Minibinder mutants against a DUF4352 domain-containing protein

Target sequence: MRGGDFEFTVNSVKCGLSKVGDEFLNVRAQGSYCQIIVTAKNVTRSAHLFNAGSTLTAQDGAGREYSPDGRAGMYGNEDAQGFLDQINPGNSVRAKVHFDVPKGTKLKSITFDAGLFTLAEDAVVTL

Starting binder sequence: SMIVALIMEDGNLSEKEAEEFFAHFTTPEAREHLELELTIGMLNKTMYSIAQEMKKSKDPKELDAYQNTLFVLNEVLRVLMAEYRRQKRRLAQ

Structure prediction before any mutation:
């Protein structure tokens, strides 16, 4: 599942989470969180910066589109590891990405933005 | 040129590749989209630099300040990405 400079794998999907982080530094969903665990692999010959917050969007069965919750990304990944990271050629990072969705919402797909600097189309992963 | 240099850095492109890439942006709409992409790239680099400083810090007050700064920058990023995606859809039509 390649989207430009990166090859993406959706490792898991878990919905129904009410908050992300620890007891002191946390954020609560307005609806509920769907947590996506994703692996991003740099498939190019040079280092590239990966920001899950700018790369991923989620779509539900009603055609609604969601952006990642940035605070949940910071609190849900220790020291922001994986969520905002520079990836050397051939290396991978793993990130927890959270979408604040209406309760009971099931995500249908994840879109990975390929960016302007590649001729590749965005990658779409059906869940 | 400065624009080509920014394209080279942000896209990891040679000068020739960056010049060829820039040549595709001949309309005001296309240039606006490119400028937004470059702005987002600079924002991502700034956020990464702050995250790296957090890894070096052991001062709780400094770490709190960095985290608050990253939160604000993430909100700016979210707004810019929404506009970026709107432009991308419009240009694809």
């Amino acid at each position: 599942m390649r989207g430009g400079d990166f090859e993406f794998t959706v490792n898991s999907v878990k919905c129904g989470l009410s908050k992300v982080g620890d007891e002191f530094l946390n954020v609560r969903a307005q609806g509920s969180y769907c947590q996506i665990i994703v692996t991003a692999k740099n498939v190019t010959r040079s280092a590239h910066l990966f920001n899950a917050g700018s790369t991923l969007t989620a779509q539900d069965g009603a055609g609604r589109e969601y952006s990642p919750d940035g605070r949940a990304g910071m609190y849900g990944n220790e020291d922001a590891q994986g969520f905002l990271d520079q990836i050397n050629p051939g290396n991978s990072v793993r990130a927890k990405v959270h979408f604040d969705v209406p309760k009971g919402t099931k995500l249908k797909s994840i879109t990975f933005d390929a960016g302007l600097f590649t001729l590749a189309e965005d990658a779409v992963v059906t869940l | 040129s400065m624009i080509v240099a920014l394209i080279m850095e942000d896209g990891n492109l040679s000068e020739k590749e960056a010049e060829e890439f820039f040549a595709h942006f001949t309309t005001p709409e296309a240039r606006e989209h490119l400028e937004l992409e470059l702005t987002i790239g600079m924002l991502n680099k700034t956020m990464y630099s702050i995250a790296q400083e957090m890894k070096k810090s052991k001062d709780p007050k400094e770490l709190d300040a960095y985290q608050n700064t990253l939160f604000v920058l993430n909100e700016v990023l979210r707004v810019l990405m929404a506009e970026y995606r709107r432009q991308k859809r419009r240009l694809a039509q």

All structures and binding outcomes here are computer predictions, not measurements.

Problem: Does the binder's Y84→I mutant hold the target more tightly than the starting design?

Solution: No, predicted binding is weaker, so the start remains the working design. Y84, on binder helix 4, grazes the target's D113, G115 and L116, while the isoleucine mutant cannot be placed reliably. The ring may matter more than its light contacts suggest.

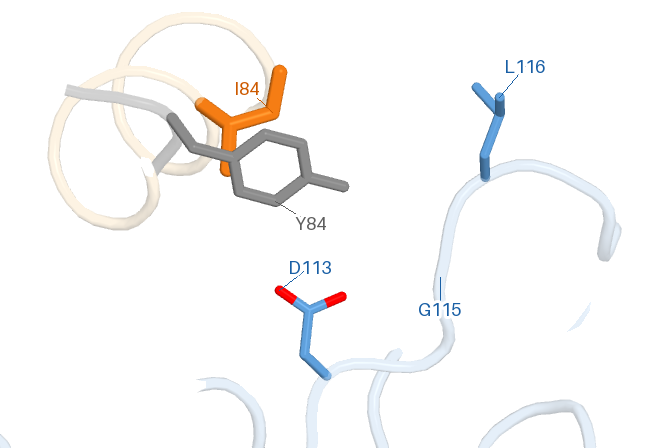
Y84→I beside target D113, G115 and L116, with the old side chain gray, the new one orange and target residues blue. Each close-up shows one of several predicted models, with close polar atoms joined by dashes; the text follows the consensus of the predictions, so the two can differ.

Problem: Is Y84→L an upgrade?

Solution: No, it is a predicted downgrade, and Y84 stays. Leucine also leaves the binding arrangement uncertain. Both replacements are hydrophobic, so the missing ingredient is plausibly tyrosine's reach, ring or hydroxyl.

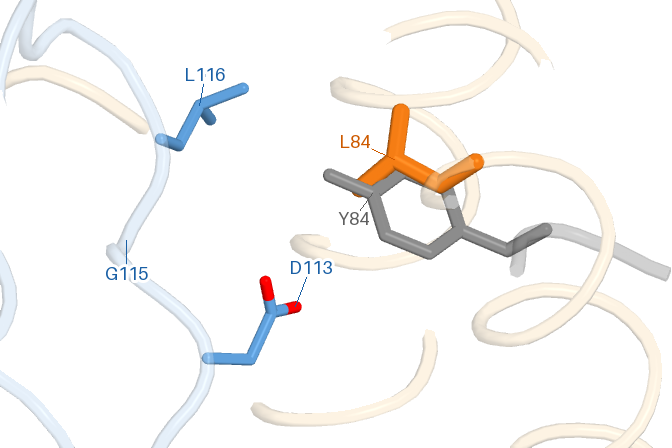
Y84→L beside target D113, G115 and L116.

Problem: Would a mutant carrying L34→E and Q67→Y bind better or worse?

Solution: Worse; predicted binding drops, and neither is kept. Binder L34 in helix 3 brushes target L116, and binder Q67 in helix 4 rests against target Y75. The mutant gives no dependable complex. A charge near leucine or a bulky ring at 67 could be responsible.

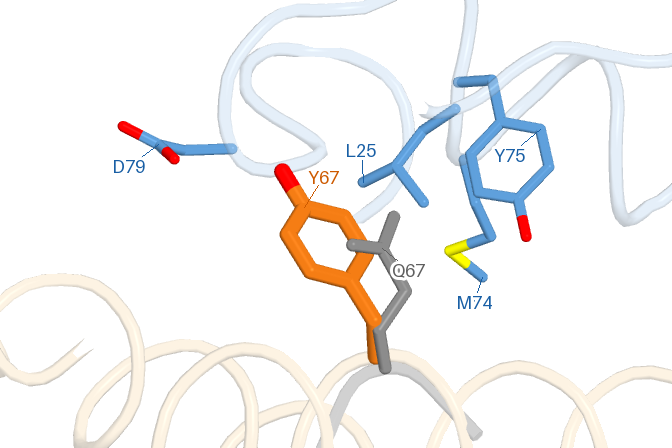
Q67→Y with target L25, M74, Y75 and D79.

Problem: Should we expect L77→D to boost binding?

Solution: Yes, a boost is predicted, and D77 enters the working design. On helix 4, leucine lies against target S54, whereas aspartate lightly touches target N51 and S54, polar neighbours that may suit it better. Elsewhere, binder F21 trades target L116 for T118 and L119, and binder H24 gains target L119. Binder N12 loses its hydrogen bond to target S46, and binder H33 leaves target L116.

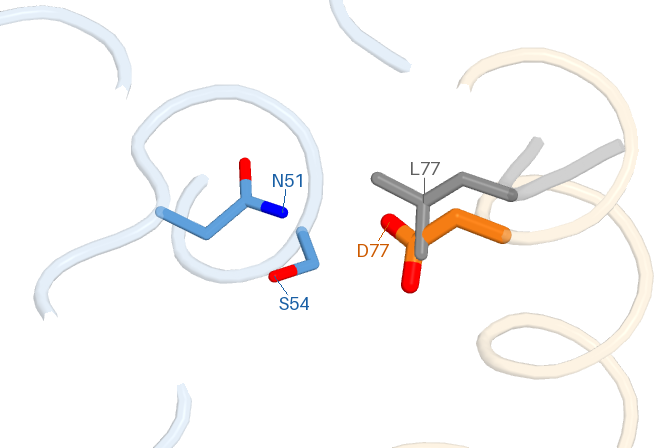
L77→D beside target N51 and S54.

Problem: Is the mutant with H24→I and D77→T a stronger binder?

Solution: No, it is predicted to be far weaker and is set aside. Beforehand, H24 on binder helix 2 meets target L119, and binder D77 sits by target N51 and S54; afterwards, no trustworthy arrangement emerges. Losing the carboxylate may hurt, but the mutations are not tested separately.

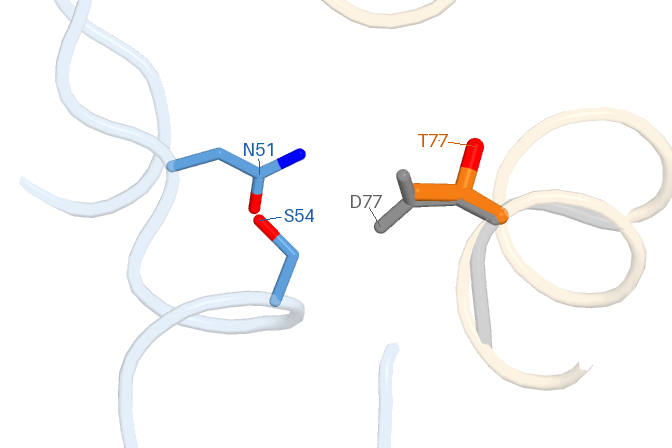
D77→T beside target N51 and S54.

Problem: With Y48→L and M81→V, does the binder grip more tightly than the working design?

Solution: No, computed binding is far weaker, and both are dropped. Y48 on binder helix 3 covers the target strand residues L49, D85 and Q86, while M81 on binder helix 4 meets target S54. The mutant's placement is uncertain. Shorter, branched side chains may fail to span either gap.

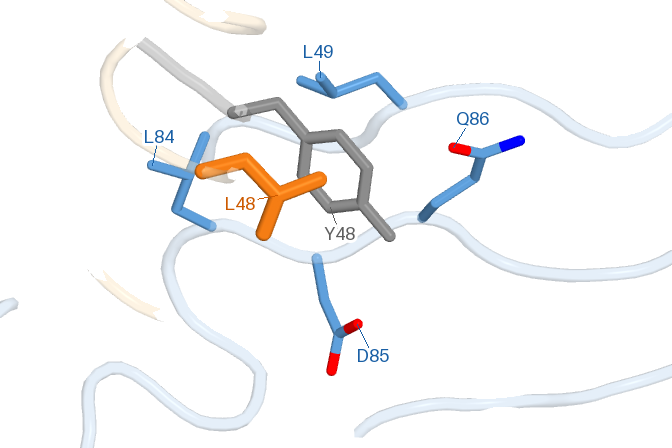
Y48→L with target L49, L84, D85 and Q86.

Problem: Is M47→N an upgrade?

Solution: No, it is a large predicted downgrade, so M47 stays. This helix 3 methionine leans on target L84, and with asparagine no convincing complex forms. A short polar amide is probably a poor substitute beside leucine.

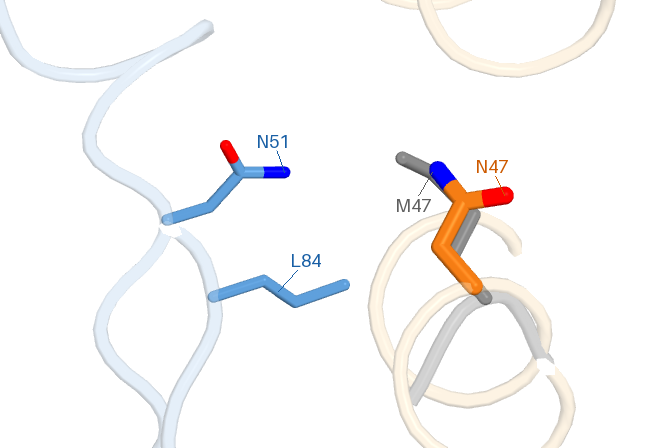
M47→N beside target N51 and L84.

Problem: Suppose we order the H24→V mutant. Should it bind better or worse?

Solution: Neither; the prediction is about the same, and H24 stays. Histidine and valine both touch target L119, suggesting that this contact does not need the imidazole ring.

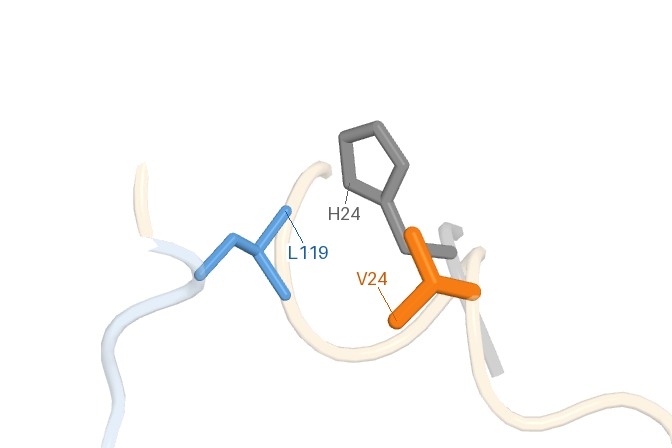
H24→V beside target L119.

Problem: Is F71→V likely to boost binding?

Solution: No, expect no real change, and F71 is retained. On helix 4, phenylalanine contacts target R71 and M74, while valine reaches only R71. Binder Q67 gains contact with target Y75, perhaps offsetting the loss.

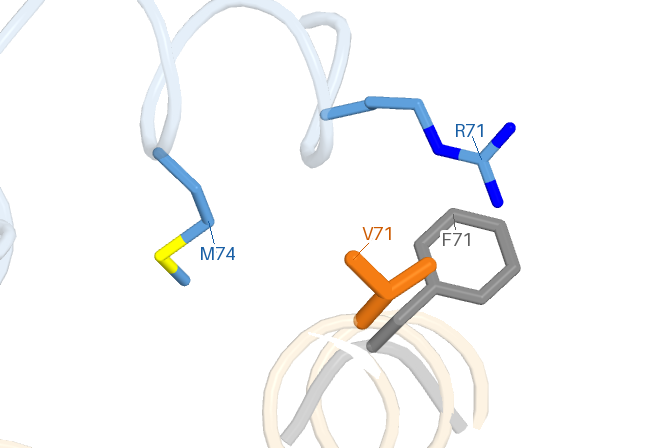
F71→V beside target R71 and M74.

Problem: Does M81→G make a stronger binder?

Solution: No, it is modelled as weaker, and M81 stays. Glycine gives up the contact with target S54 and may loosen helix 4. Binder F21 loses target T118 and L119, and binder H24 also loses L119. New contacts from binder N12 to target S46, and from binder H33 and E37 to target L116, apparently do not compensate.

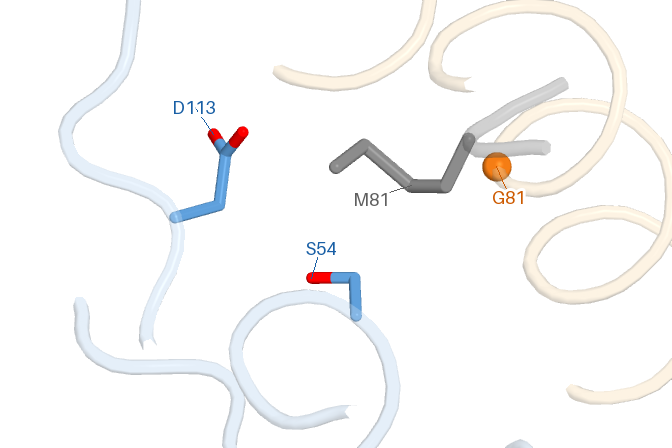
M81→G beside target S54 and D113.

Problem: Does the mutant combining E37→I and K55→R bind more tightly than the working design?

Solution: Yes, tighter binding is predicted, and both helix 3 mutations carry forward. Isoleucine loses glutamate's hydrogen bond to the target F117 backbone but still nestles against target L116 and F117, without bringing a charge to them. Lysine only skims target D79 and Q81. Arginine hydrogen bonds to the target backbone at D79, A80 and L84, lies against Q81 and forms a salt bridge with D85. Binder M54 also gains target D79, and binder N74 gains target M74. Either mutation, or both, could supply the benefit.

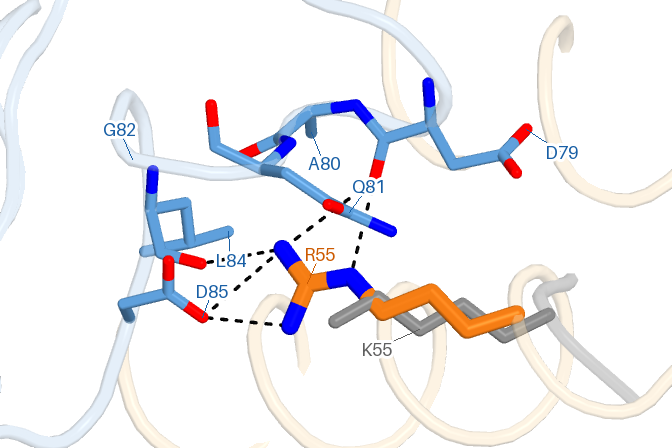
K55→R with target D79, A80, Q81, G82, L84 and D85.

Problem: Is N74→F an upgrade?

Solution: Yes, it is a predicted upgrade and joins the working design. The helix 4 asparagine contacts only target M74, whereas phenylalanine reaches target G70, M74, F83 and L84, probably filling a hydrophobic hollow. Binder M54 and Q67 gain target M74, and binder F71 gains target Y75, although binder M47 loses target L84.

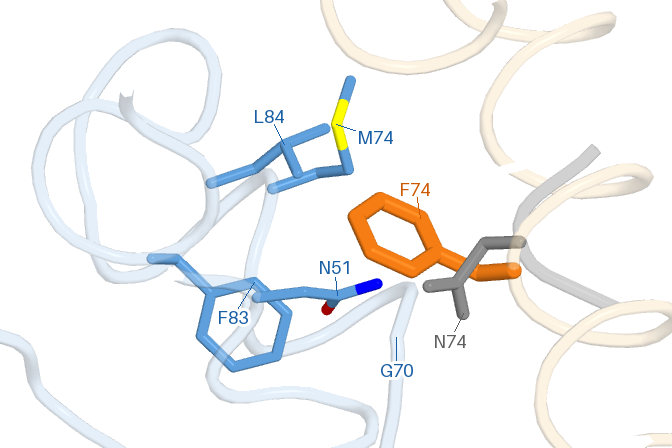
N74→F with target N51, G70, M74, F83 and L84.

Problem: Would M54→Q together with R55→P bind better or worse?

Solution: Worse; modelled binding drops, and neither is adopted. Glutamine keeps methionine's contact with target D79 and adds a hydrogen bond there, but loses target M74. Proline loses arginine's whole network, including the salt bridge to target D85, and may distort helix 3. The separate costs are unknown.

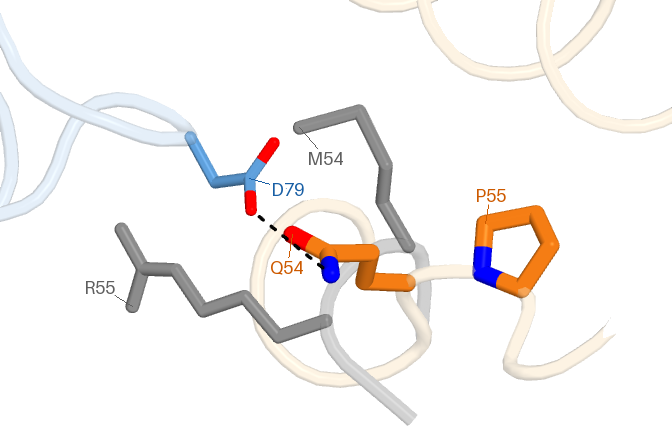
R55→P and M54→Q near target D79, with the old binder laid onto the new pose.

Problem: Should we expect a boost from R78→A?

Solution: No, expect much the same binding, and R78 remains. This helix 4 arginine touches target S67 and hydrogen bonds to the target P68 backbone. Alanine does neither, and binder R85 loses its salt bridge to target D113, so these contacts appear dispensable.

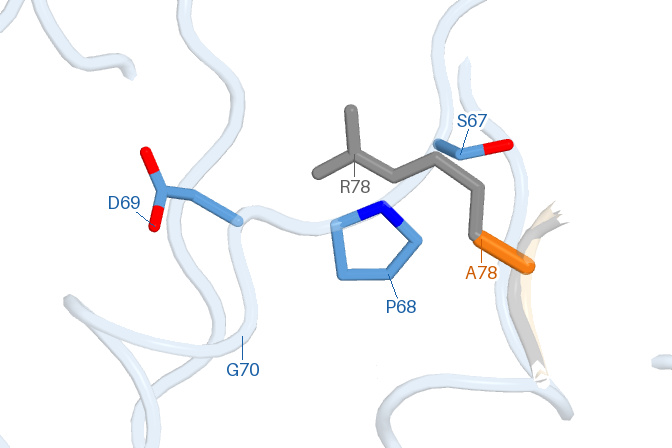
R78→A with target S67, P68, D69 and G70.

Problem: Is the G11→M mutant a stronger binder?

Solution: No, it is predicted to be weaker, so G11 stays. On helix 1, glycine sits just within reach of target H48 and F117. Methionine presses against F117, but the binder's D10, N12 and F21 lose contacts with the target's F117, A47 and T118, respectively. The added bulk may push these neighbours away.

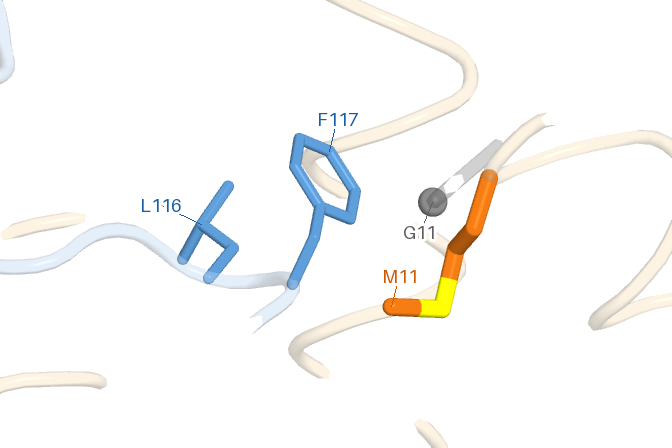
G11→M beside target L116 and F117.

Problem: Does D10→L bind the target more tightly than the working design?

Solution: Yes, computed binding is tighter, and L10 is kept. Both side chains lie against target F117 from helix 1, so the contacts alone do not explain the gain. Leucine is presumably a better partner than a carboxylate for a nonpolar ring.

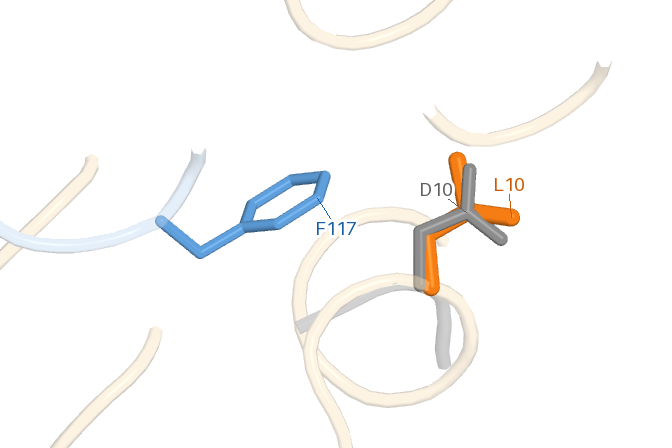
D10→L beside target F117.

Problem: Is R78→E an upgrade?

Solution: No, the prediction is more of a sidegrade, and R78 stays. Glutamate preserves the contact with target S67, while binder R85 again loses its salt bridge to target D113. Neither charge nor size seems important here.

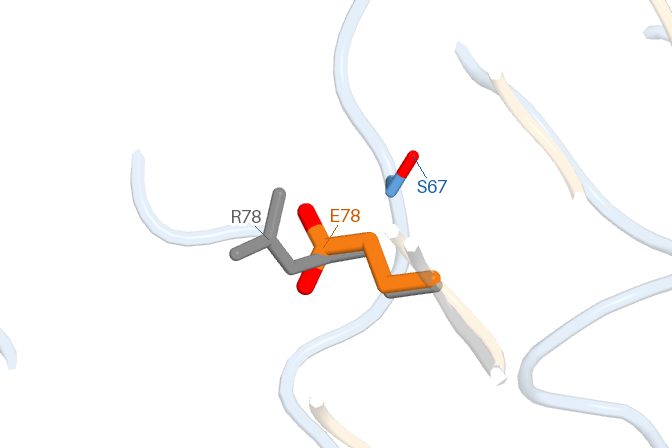
R78→E beside target S67.

Problem: If we order N12→Q, should it bind better or worse?

Solution: Neither; predicted binding is about the same, and N12 is retained. This loop asparagine hydrogen bonds to the target A47 backbone. Glutamine instead makes a backbone hydrogen bond to target S46 and rests on target H48, apparently an even exchange.

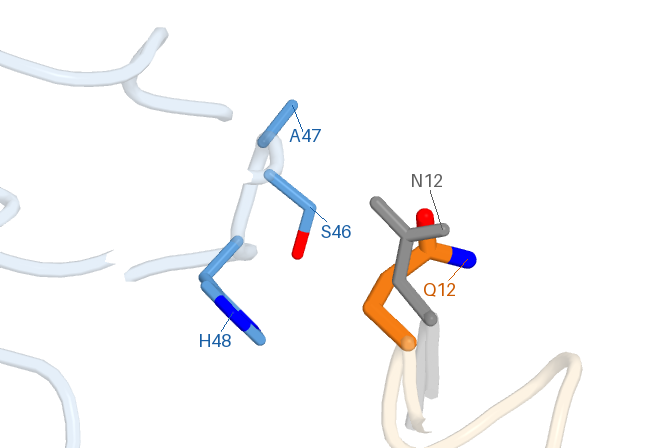
N12→Q with target S46, A47 and H48.

The best design of the series carries D10→L, E37→I, K55→R, N74→F and L77→D. It ranks far above the start, with a confidently predicted interface.

Final binder sequence: SMIVALIMELGNLSEKEAEEFFAHFTTPEAREHLELILTIGMLNKTMYSIAQEMRKSKDPKELDAYQNTLFVLFEVDRVLMAEYRRQKRRLAQ

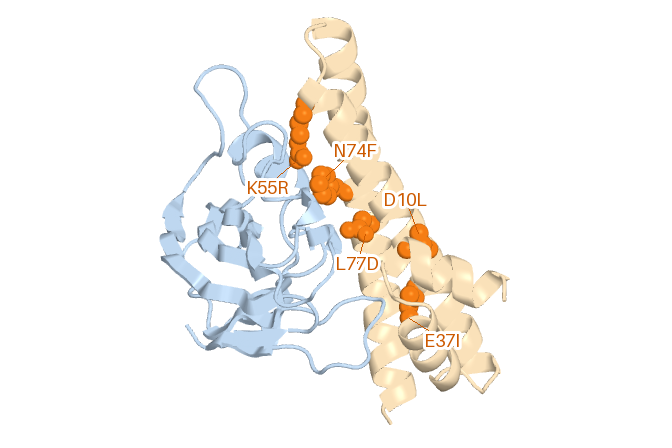
The final complex, with the target pale blue, the binder pale orange and side chains that differ from the start as orange spheres.

The predictions favor hydrophobic cover for the target's L116 to L119 loop, supplied by binder L10, F21 and I37, and an aromatic ring at binder position 74 against target M74, F83 and L84. In polar surroundings they favor aspartate at 77, which hydrogen bonds to target N51 in the final complex. Arginine at 55 suits the target's backbone and D85, though its gain is seen only alongside binder I37.

They also favor keeping the binder's Y84, M47 and M81, probably Y48, and the small glycine at 11. Binder positions 12, 24, 71 and 78 tolerate the single mutations tried. The changes to avoid are aliphatic replacements at 84, a short polar residue at 47, glycine at 81, bulk at 11 and, judging from a paired mutant, proline at 55.